Fitting a minibinder to a Prevotella transglycosylase

The target is a transglycosylase SLT domain-containing protein from Prevotella, or possibly one domain of it, and the starting design is a 78-residue minibinder. All structures and binding effects described here are computed, not measured.

Target sequence: MRIIRVLTVGILMVLASNSASAETAAKIKNFNWRPVMDAITQVESKGNAKAKNGPHAGILQISHHVVAECNNILKAKGSKRRYTMADRFSPEKSREMFVLFQSKYNKANNTERAIRMWHGGINFSKSKTQQYYNKVKRFLRN

Starting binder sequence: MAKLTKEQLEALSRIDDSDLEELESIARSYNGPSRESAKMEYLAQWVGGDPDDFPGGREAFKAAMKEALEILKARRKR

In silico complex, binder last:
């Protein structure tokens, strides 16, 4: 009987799982934002990862407000990971920030809100974002 | 005593004139001690750093951001 004690180690390893970052990533991956991000990318930068227009940079034209808010979201979830202003020039990091931003401010995963909010902020005006919304919508596939 | 890492200094080197104008624009919307804090928070987004979780505590964070500001001021010169 002393020879057959092989399973206790495996049980203990199961209890060590869980990361706030892994849990956040799983929730984000449940909705596919990529078609929306691609459409926004066409309007914002035409895919130019080096694009910079005043306070906005990268394929998604991210501002310092978005970087800061993504870091606040990560901090509230207990993650030590942080984005920097340079990450705006990384397409992969820009998409991560977009998705993370939607996870807090667009829990219903509403496409129209995602687009209008990206231009007009969390408290956007429908009328002031209508032209932007129409532009992005042309690149969406229904 | 080096307060900024090589990676943080490299990040500062990517700050251009439009970013410096953004820093000053942000700072102008605050008064007194809040102005200094606003500058530090903006720079922390470039060099990395969390005042609530910085090695050496909040005073070390402030010292690092002040060093970053001095580097940028020296770069601008007049």
């Amino acid at each position: 009987m002393r020879i057959i004690r092989v399973l206790t180690v495996g049980i203990l390893m199961v209890l060590a799982s869980n990361s706030a970052s892994a849990e956040t990533a799983a929730k984000i991956k449940n909705f596919n934002w990529r078609p929306v991000m691609d459409a926004i990318t066409q309007v914002e930068s035409k895919g130019n990862a080096k694009a910079k227009n005043g306070p906005h940079a990268g394929i998604l034209q991210i501002s310092h407000h978005v970087v800061a808010e993504c870091n606040n979201i990560l901090k509230a979830k207990g993650s030590k990971r942080r984005y920097t202003m340079a990450d705006r020039f990384s397409p992969e990091k820009s998409r991560e920030m977009f998705v993370l931003f939607q996870s807090k401010y667009n829990k219903a995963n509403n496409t129209e809100r995602a687009i209008r909010m990206w231009h007009g902020g969390i408290n956007f005006s429908k009328s002031k974002t209508q032209q932007y919304y129409n532009k992005v919508k042309r690149f969406l596939r229904n | 005593m080096a307060k900024l890492t090589k990676e943080q200094l490299e990040a500062l080197s990517r700050i251009d004139d439009s970013d410096l104008e953004e820093l000053e624009s942000i700072a102008r919307s605050y008064n007194g001690p809040s102005r200094e804090s606003a500058k530090m928070e903006y720079l922390a987004q470039w060099v990395g750093g969390d005042p609530d979780d910085f090695p050496g505590g909040r005073e070390a964070f402030k010292a690092a951001m002040k060093e970053a500001l001095e580097i940028l001021k020296a770069r601008r010169k007049r």

The binder's third helix sits at the center of the interface. Its Y42 rests on target H64 and its W46 on target M85. Between them, binder Q45 touches target A68 and M85, hydrogen-bonds to the H64 backbone, and shares a backbone-to-backbone hydrogen bond with M85.

On one flank, binder D16 and D19 form salt bridges with target K52, and binder S18 adds a hydrogen bond to it. Binder E22 and I26, on the second helix, lie against target P55 and H64 respectively. On the other flank, an acidic binder loop carrying D50, D52 and D53 meets the target's K75, K80 and R82.

Each trial makes substitutions in the running best binder, which at first is this starting design.

Trial 1. Our model estimates that Q to E at position 45, with W to F at position 46, greatly diminishes binding. No reliable bound structure emerges, so the new contacts are unknown. Plausibly, glutamate's charge is costly beside the target's nonpolar A68 and M85, while phenylalanine covers less of M85.

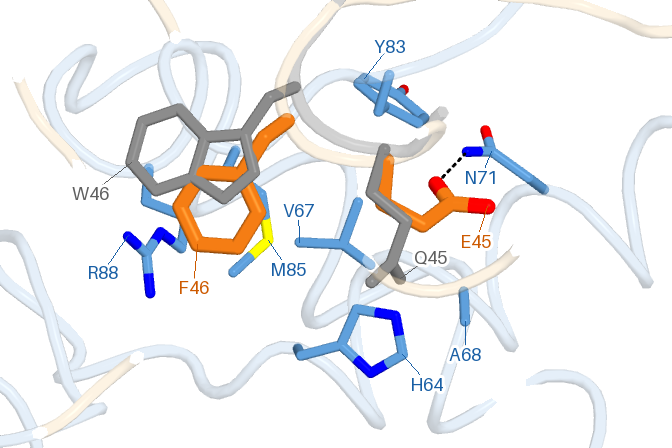
Q to E at position 45 and W to F at position 46, with old side chains gray, new ones orange and target residues, including H64, A68 and M85, blue. The close-ups each come from a single predicted structure, whose polar contacts are dashed; only those that persist from model to model count as bonds in the text.

Trial 2. Our calculations indicate that Q to I at position 45, with D to Y at position 53, disfavors complex formation. Isoleucine touches target V67 and M85 but gives up the hydrogen bond to H64 and the contact with A68. Tyrosine lies against target K80 without the former salt bridge, and binder D50 loses its bridge to target K75. Either substitution could be responsible.

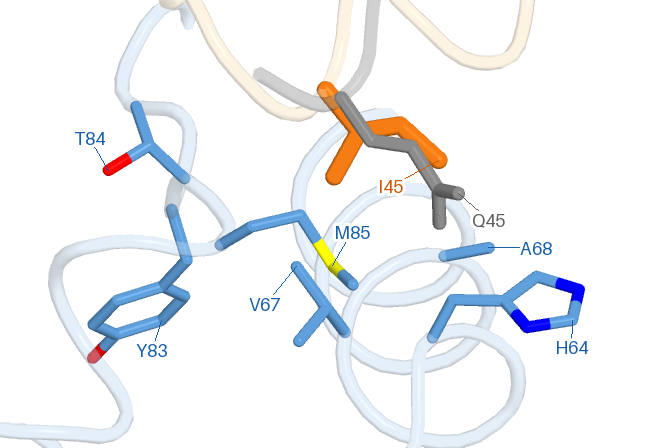
Q to I at position 45, with target H64, V67, A68 and M85.

Trial 3. The mutant carries I to T at position 26 and Q to F at position 45; predicted binding falls sharply. The model cannot place it on the target with confidence. Threonine offers target H64 less nonpolar surface, and a rigid ring may not fit where glutamine sits.

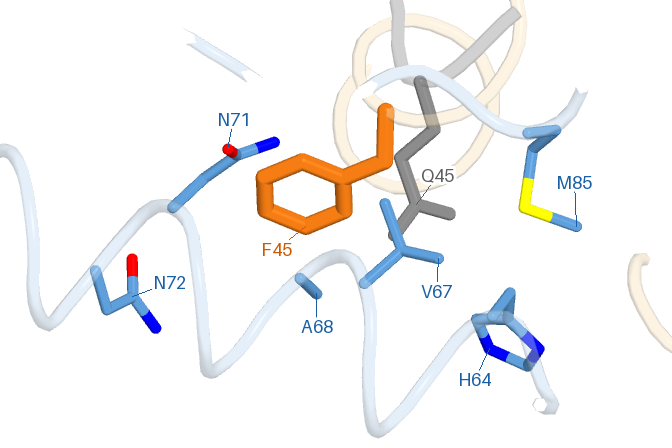
Q to F at position 45, with target H64, A68, N71 and M85.

Trial 4. Applied to the running best, R to Y at position 14 and I to A at position 15 are predicted to favor binding strongly. Arginine only grazes target A86, whereas tyrosine settles against both A86 and F89, a nonpolar patch that probably suits a ring better than a charge. Position 15 makes no lasting contact before or after, though its contribution cannot be separated out. The gain comes even though binder D50 loses its bridge to target R82 and binder D52 lets go of target K75. This variant becomes the running best.

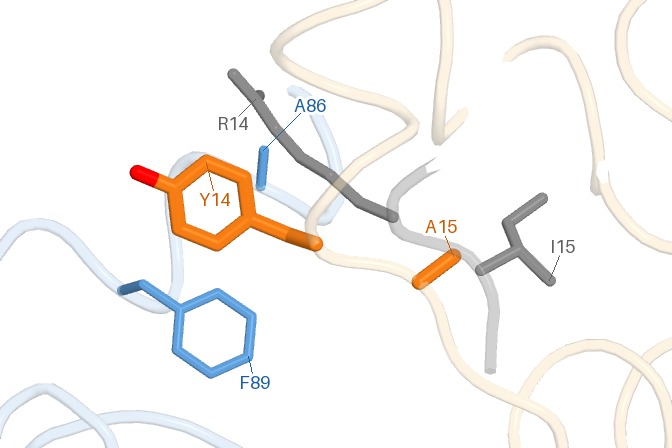
R to Y at position 14 and I to A at position 15, with target A86 and F89.

Trial 5. What Y to I at position 14 and Q to H at position 45 do to modelled binding is reduce it greatly. Isoleucine still reaches target A86 and F89, though with a smaller surface. Histidine touches target A68 and M85 but lacks glutamine's hydrogen bond to H64. These losses may outweigh the hydrogen bond and salt bridges gained by binder E22, D50 and D52.

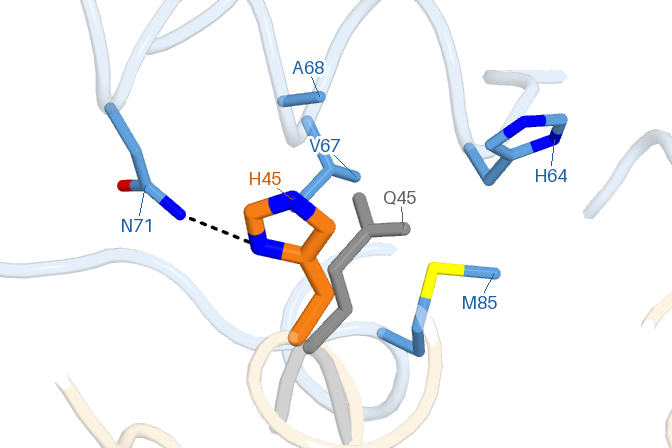
Q to H at position 45, with target H64, A68 and M85.

Trial 6. It would seem that Y to T at position 14, Q to R at position 45 and W to Y at position 46 leave predicted affinity much lower. Threonine keeps the contacts with target A86 and F89, but arginine trades target H64 and M85 for A68 alone. The new tyrosine takes over the backbone bond to target M85 while losing A86, and binder Y42 slips off M85. A looser center is a likely cause, despite new hydrogen bonds from the binder's second helix.

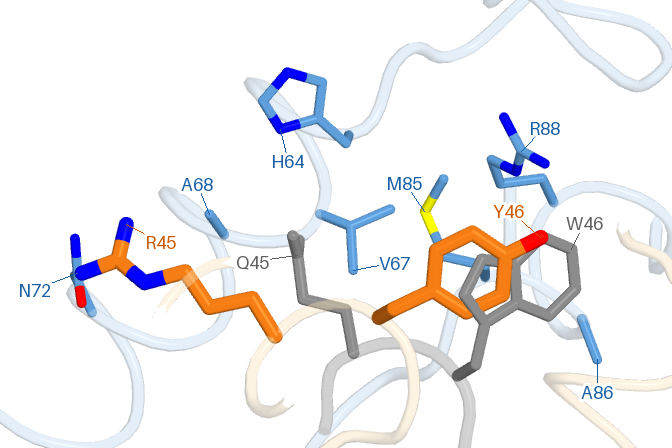
Q to R at position 45 and W to Y at position 46, with target H64, A68, M85 and A86.

Trial 7. Our model estimates that S to H at position 18, with E to L at position 22, weakens binding greatly. Serine's hydrogen bond to target K52 disappears, and histidine only brushes K52 and G54. Leucine rests on target H64 as glutamate does in the running best. The disturbance appears to spread, since binder Y42 leaves target M85 and binder Q45 loses its bond to target H64.

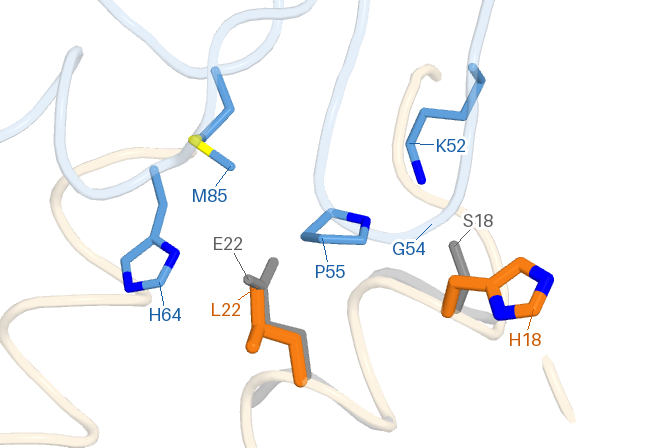
S to H at position 18 and E to L at position 22, with target K52, G54, P55 and H64.

Trial 8. Our calculations indicate that D to E at position 19, with D to F at position 50, strongly disfavors the complex. Glutamate preserves the salt bridge to target K52. Phenylalanine lies against target N71, K75 and R82, where aspartate only skims K75. However, binder D53 loses its bridge to target K80 and binder Q45 its bond to target H64, suggesting that the added contact comes at the expense of more useful polar interactions.

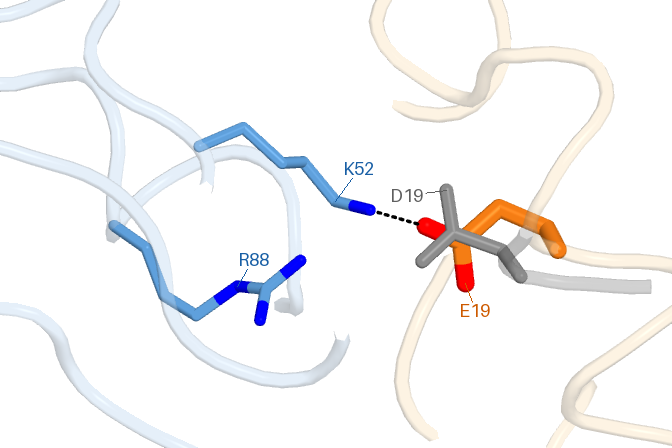
D to E at position 19, with target K52 and R88.

Trial 9. The mutant carries Q to F at position 45 and W to F at position 46; computed binding drops steeply. There is no trustworthy bound structure to inspect. As in trial 3, a ring at position 45 may crowd the site, and it cannot reproduce glutamine's hydrogen bond to target H64.

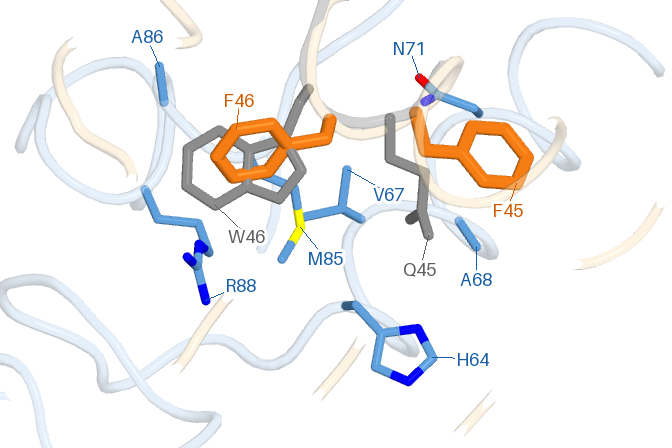
Q to F at position 45 and W to F at position 46, laid onto the earlier design's pose, with target H64, A68, M85 and A86.

Trial 10. Applied to the running best, Y to P at position 30, Q to W at position 45 and W to Y at position 46 are predicted to disfavor binding heavily. The binder's placement is again uncertain. Tryptophan may be too bulky at position 45, and although binder Y30 has no stable target contact to lose, proline could reshape its loop.

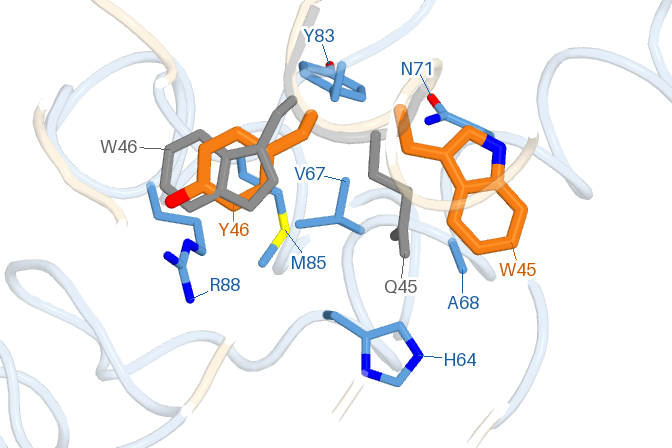
Q to W at position 45 and W to Y at position 46, with target H64, A68, M85 and R88.

Trial 11. What Q to L at position 45 and V to L at position 47 do to predicted binding is improve it. Binder L45 gives up glutamine's hydrogen bond to target H64, but nestles among H64, V67, A68 and M85 and keeps the backbone bond to M85. Its shape seems well matched to this largely nonpolar site. Position 47 goes from no lasting contact to grazing target T84. Binder E22 swaps packing against target H64 for a hydrogen bond, while binder D50 and D52 regain bridges to target R82 and K75. Both substitutions join the running best.

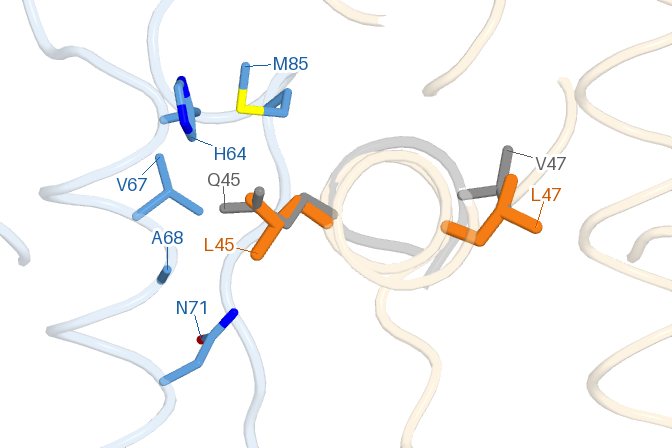
Q to L at position 45 and V to L at position 47, with target H64, V67, A68 and M85.

Trial 12. It would seem that E to D at position 41, Y to F at position 42 and G to A at position 49 leave modelled affinity higher. Phenylalanine touches target H64 and M85 just as tyrosine does, so the hydroxyl looks dispensable. Positions 41 and 49 engage the target neither before nor after. Binder A11 now meets target T84, but the contacts otherwise explain little. All three substitutions are carried forward.

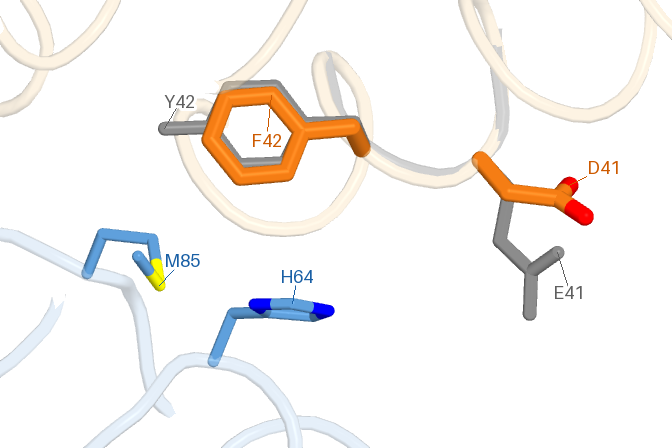
Y to F at position 42 and E to D at position 41, with target H64 and M85.

Trial 13. Our model estimates that Y to H at position 14, with D to E at position 52, diminishes binding. Histidine still touches target A86 and F89, and glutamate still pairs with target K75, though binder D53 no longer lies against target K80. With so little changed, the cause is unclear; a smaller, more polar ring may suit the F89 patch less well.

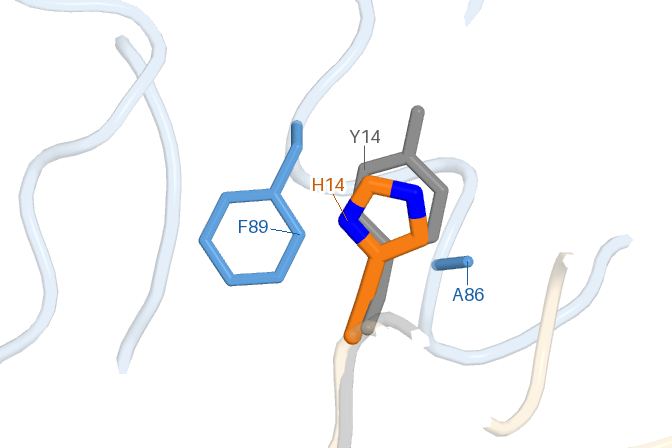
Y to H at position 14, with target A86 and F89.

Trial 14. Our calculations indicate that D to I at position 16, with D to F at position 53, strongly disfavors complex formation. Salt bridges to target K52 and K80 vanish. Isoleucine finds no stable partner, and phenylalanine leans on target K75 and K80 without balancing their charge. Binder A11 and Y14 also lose their contacts, as though the first helix shifts away.

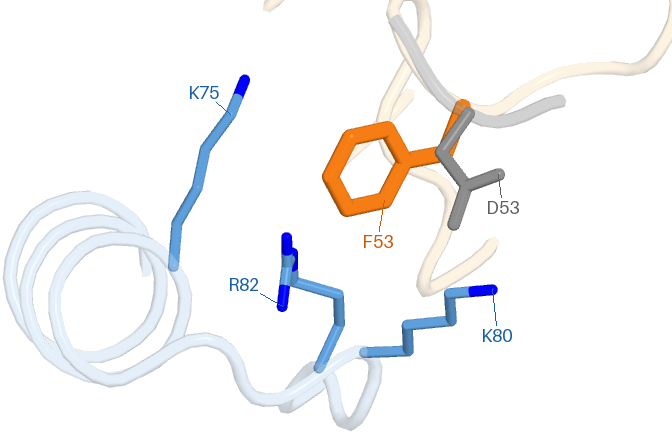
D to F at position 53, with target K75, K80 and R82.

Trial 15. The mutant carries S to G at position 18 and L to F at position 47; predicted binding declines. Glycine cannot make serine's hydrogen bond to target K52 and may loosen the second helix. Phenylalanine, like leucine, hardly reaches target T84. Binder A11 and W46 also come away from target T84 and A86.

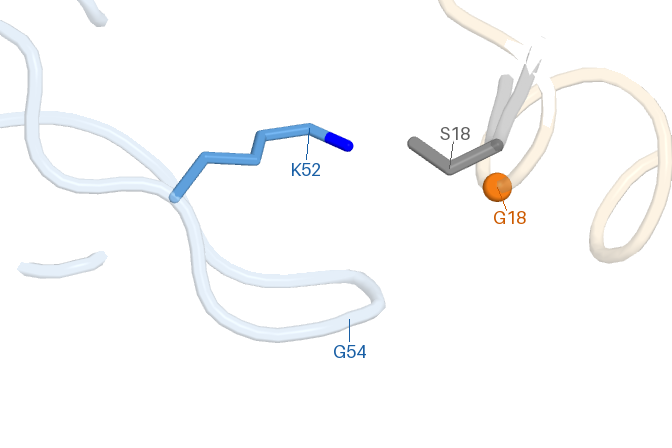
S to G at position 18, with target K52 and G54.

Trial 16. Applied to the running best, F to I at position 42, L to M at position 45 and L to F at position 47 are expected to disfavor binding strongly. Isoleucine loses the ring's contacts with target H64 and M85. Methionine retains only target A68 and drops the backbone bond to M85, while position 47 stays at the edge of target T84. All the new residues are hydrophobic, which suggests that shape matters as well as oiliness.

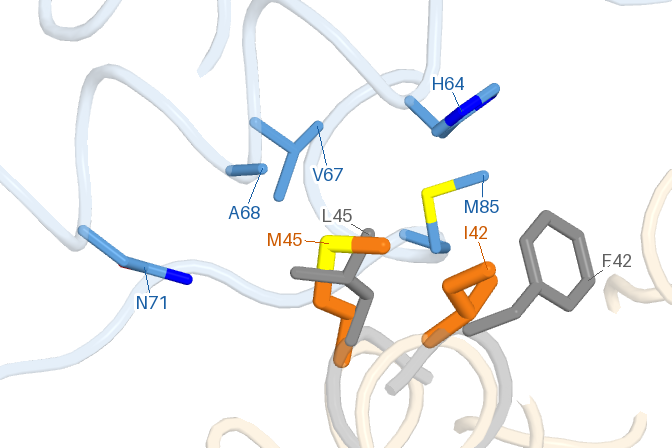
L to M at position 45 and F to I at position 42, with target H64, V67, A68 and M85.

Trial 17. What L to A at position 45 and D to E at position 50 do to computed binding is cut it sharply. Alanine keeps target A68 and gains a backbone hydrogen bond to N71, but loses H64, V67 and M85, probably because it is too small to span them. Glutamate keeps the salt bridge to target R82 but not the one to K75. Binder F42, W46 and D53 lose packing too.

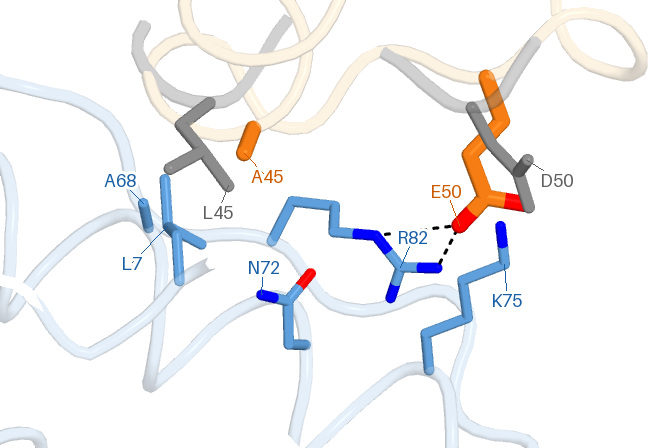
L to A at position 45 and D to E at position 50, with the old binder laid onto the new pose beside target A68, K75 and R82.

Trial 18. It would seem that D to R at position 50 and D to A at position 53 leave predicted affinity far lower. Aspartate's bridges to target K75 and R82 give way to an arginine pressed against R82, where the like charges presumably repel. Alanine loses hold of target K80, and binder W46 leaves target A86.

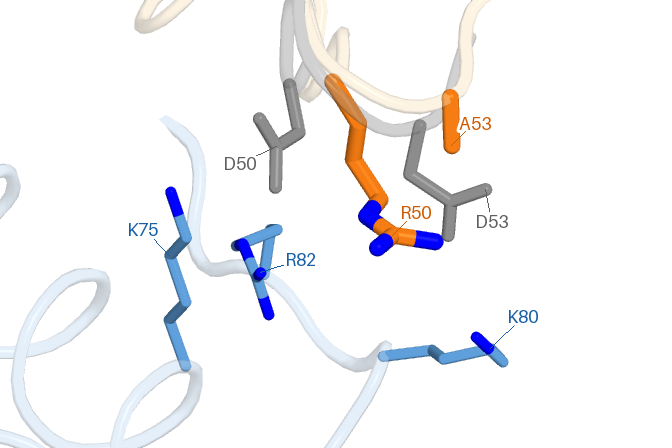
D to R at position 50 and D to A at position 53, with target K75, K80 and R82.

The overall best is the design from trial 12, which combines Y14 and A15, L45 and L47, and D41, F42 and A49. It is predicted to bind far better than the starting design, and its interface is modelled with confidence.

Final binder sequence: MAKLTKEQLEALSYADDSDLEELESIARSYNGPSRESAKMDFLALWLGADPDDFPGGREAFKAAMKEALEILKARRKR

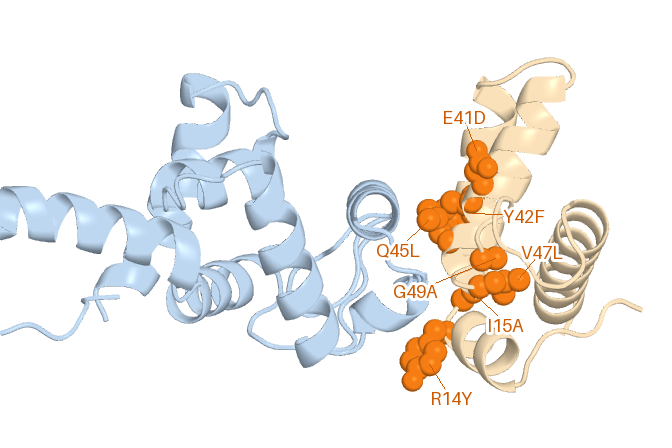
The final complex, with the target pale blue, the binder pale orange and side chains that differ from the start as orange spheres.

What does this target want from a binder? Because the substitutions come in groups, preferences at single positions are inferences. At the center, the predictions favor a closely fitted nonpolar cluster: leucine at binder position 45 among target H64, V67, A68 and M85, flanked by phenylalanine at position 42 and tryptophan at position 46. They also favor tyrosine at position 14, over target A86 and F89.

Around that center, the predictions favor polar partners for the target's positive charges. Binder D16, S18 and D19 hold target K52, with D19 also reaching target R88, and binder D50, D52 and D53 pair with target K75, K80 and R82.

The predictions argue against charged, aromatic or tiny residues at position 45, and even the variants with isoleucine or methionine there fare worse. They also discourage shrinking the tyrosine at position 14, giving up the serine at position 18, and replacing the flanking aspartates with nonpolar or positive side chains.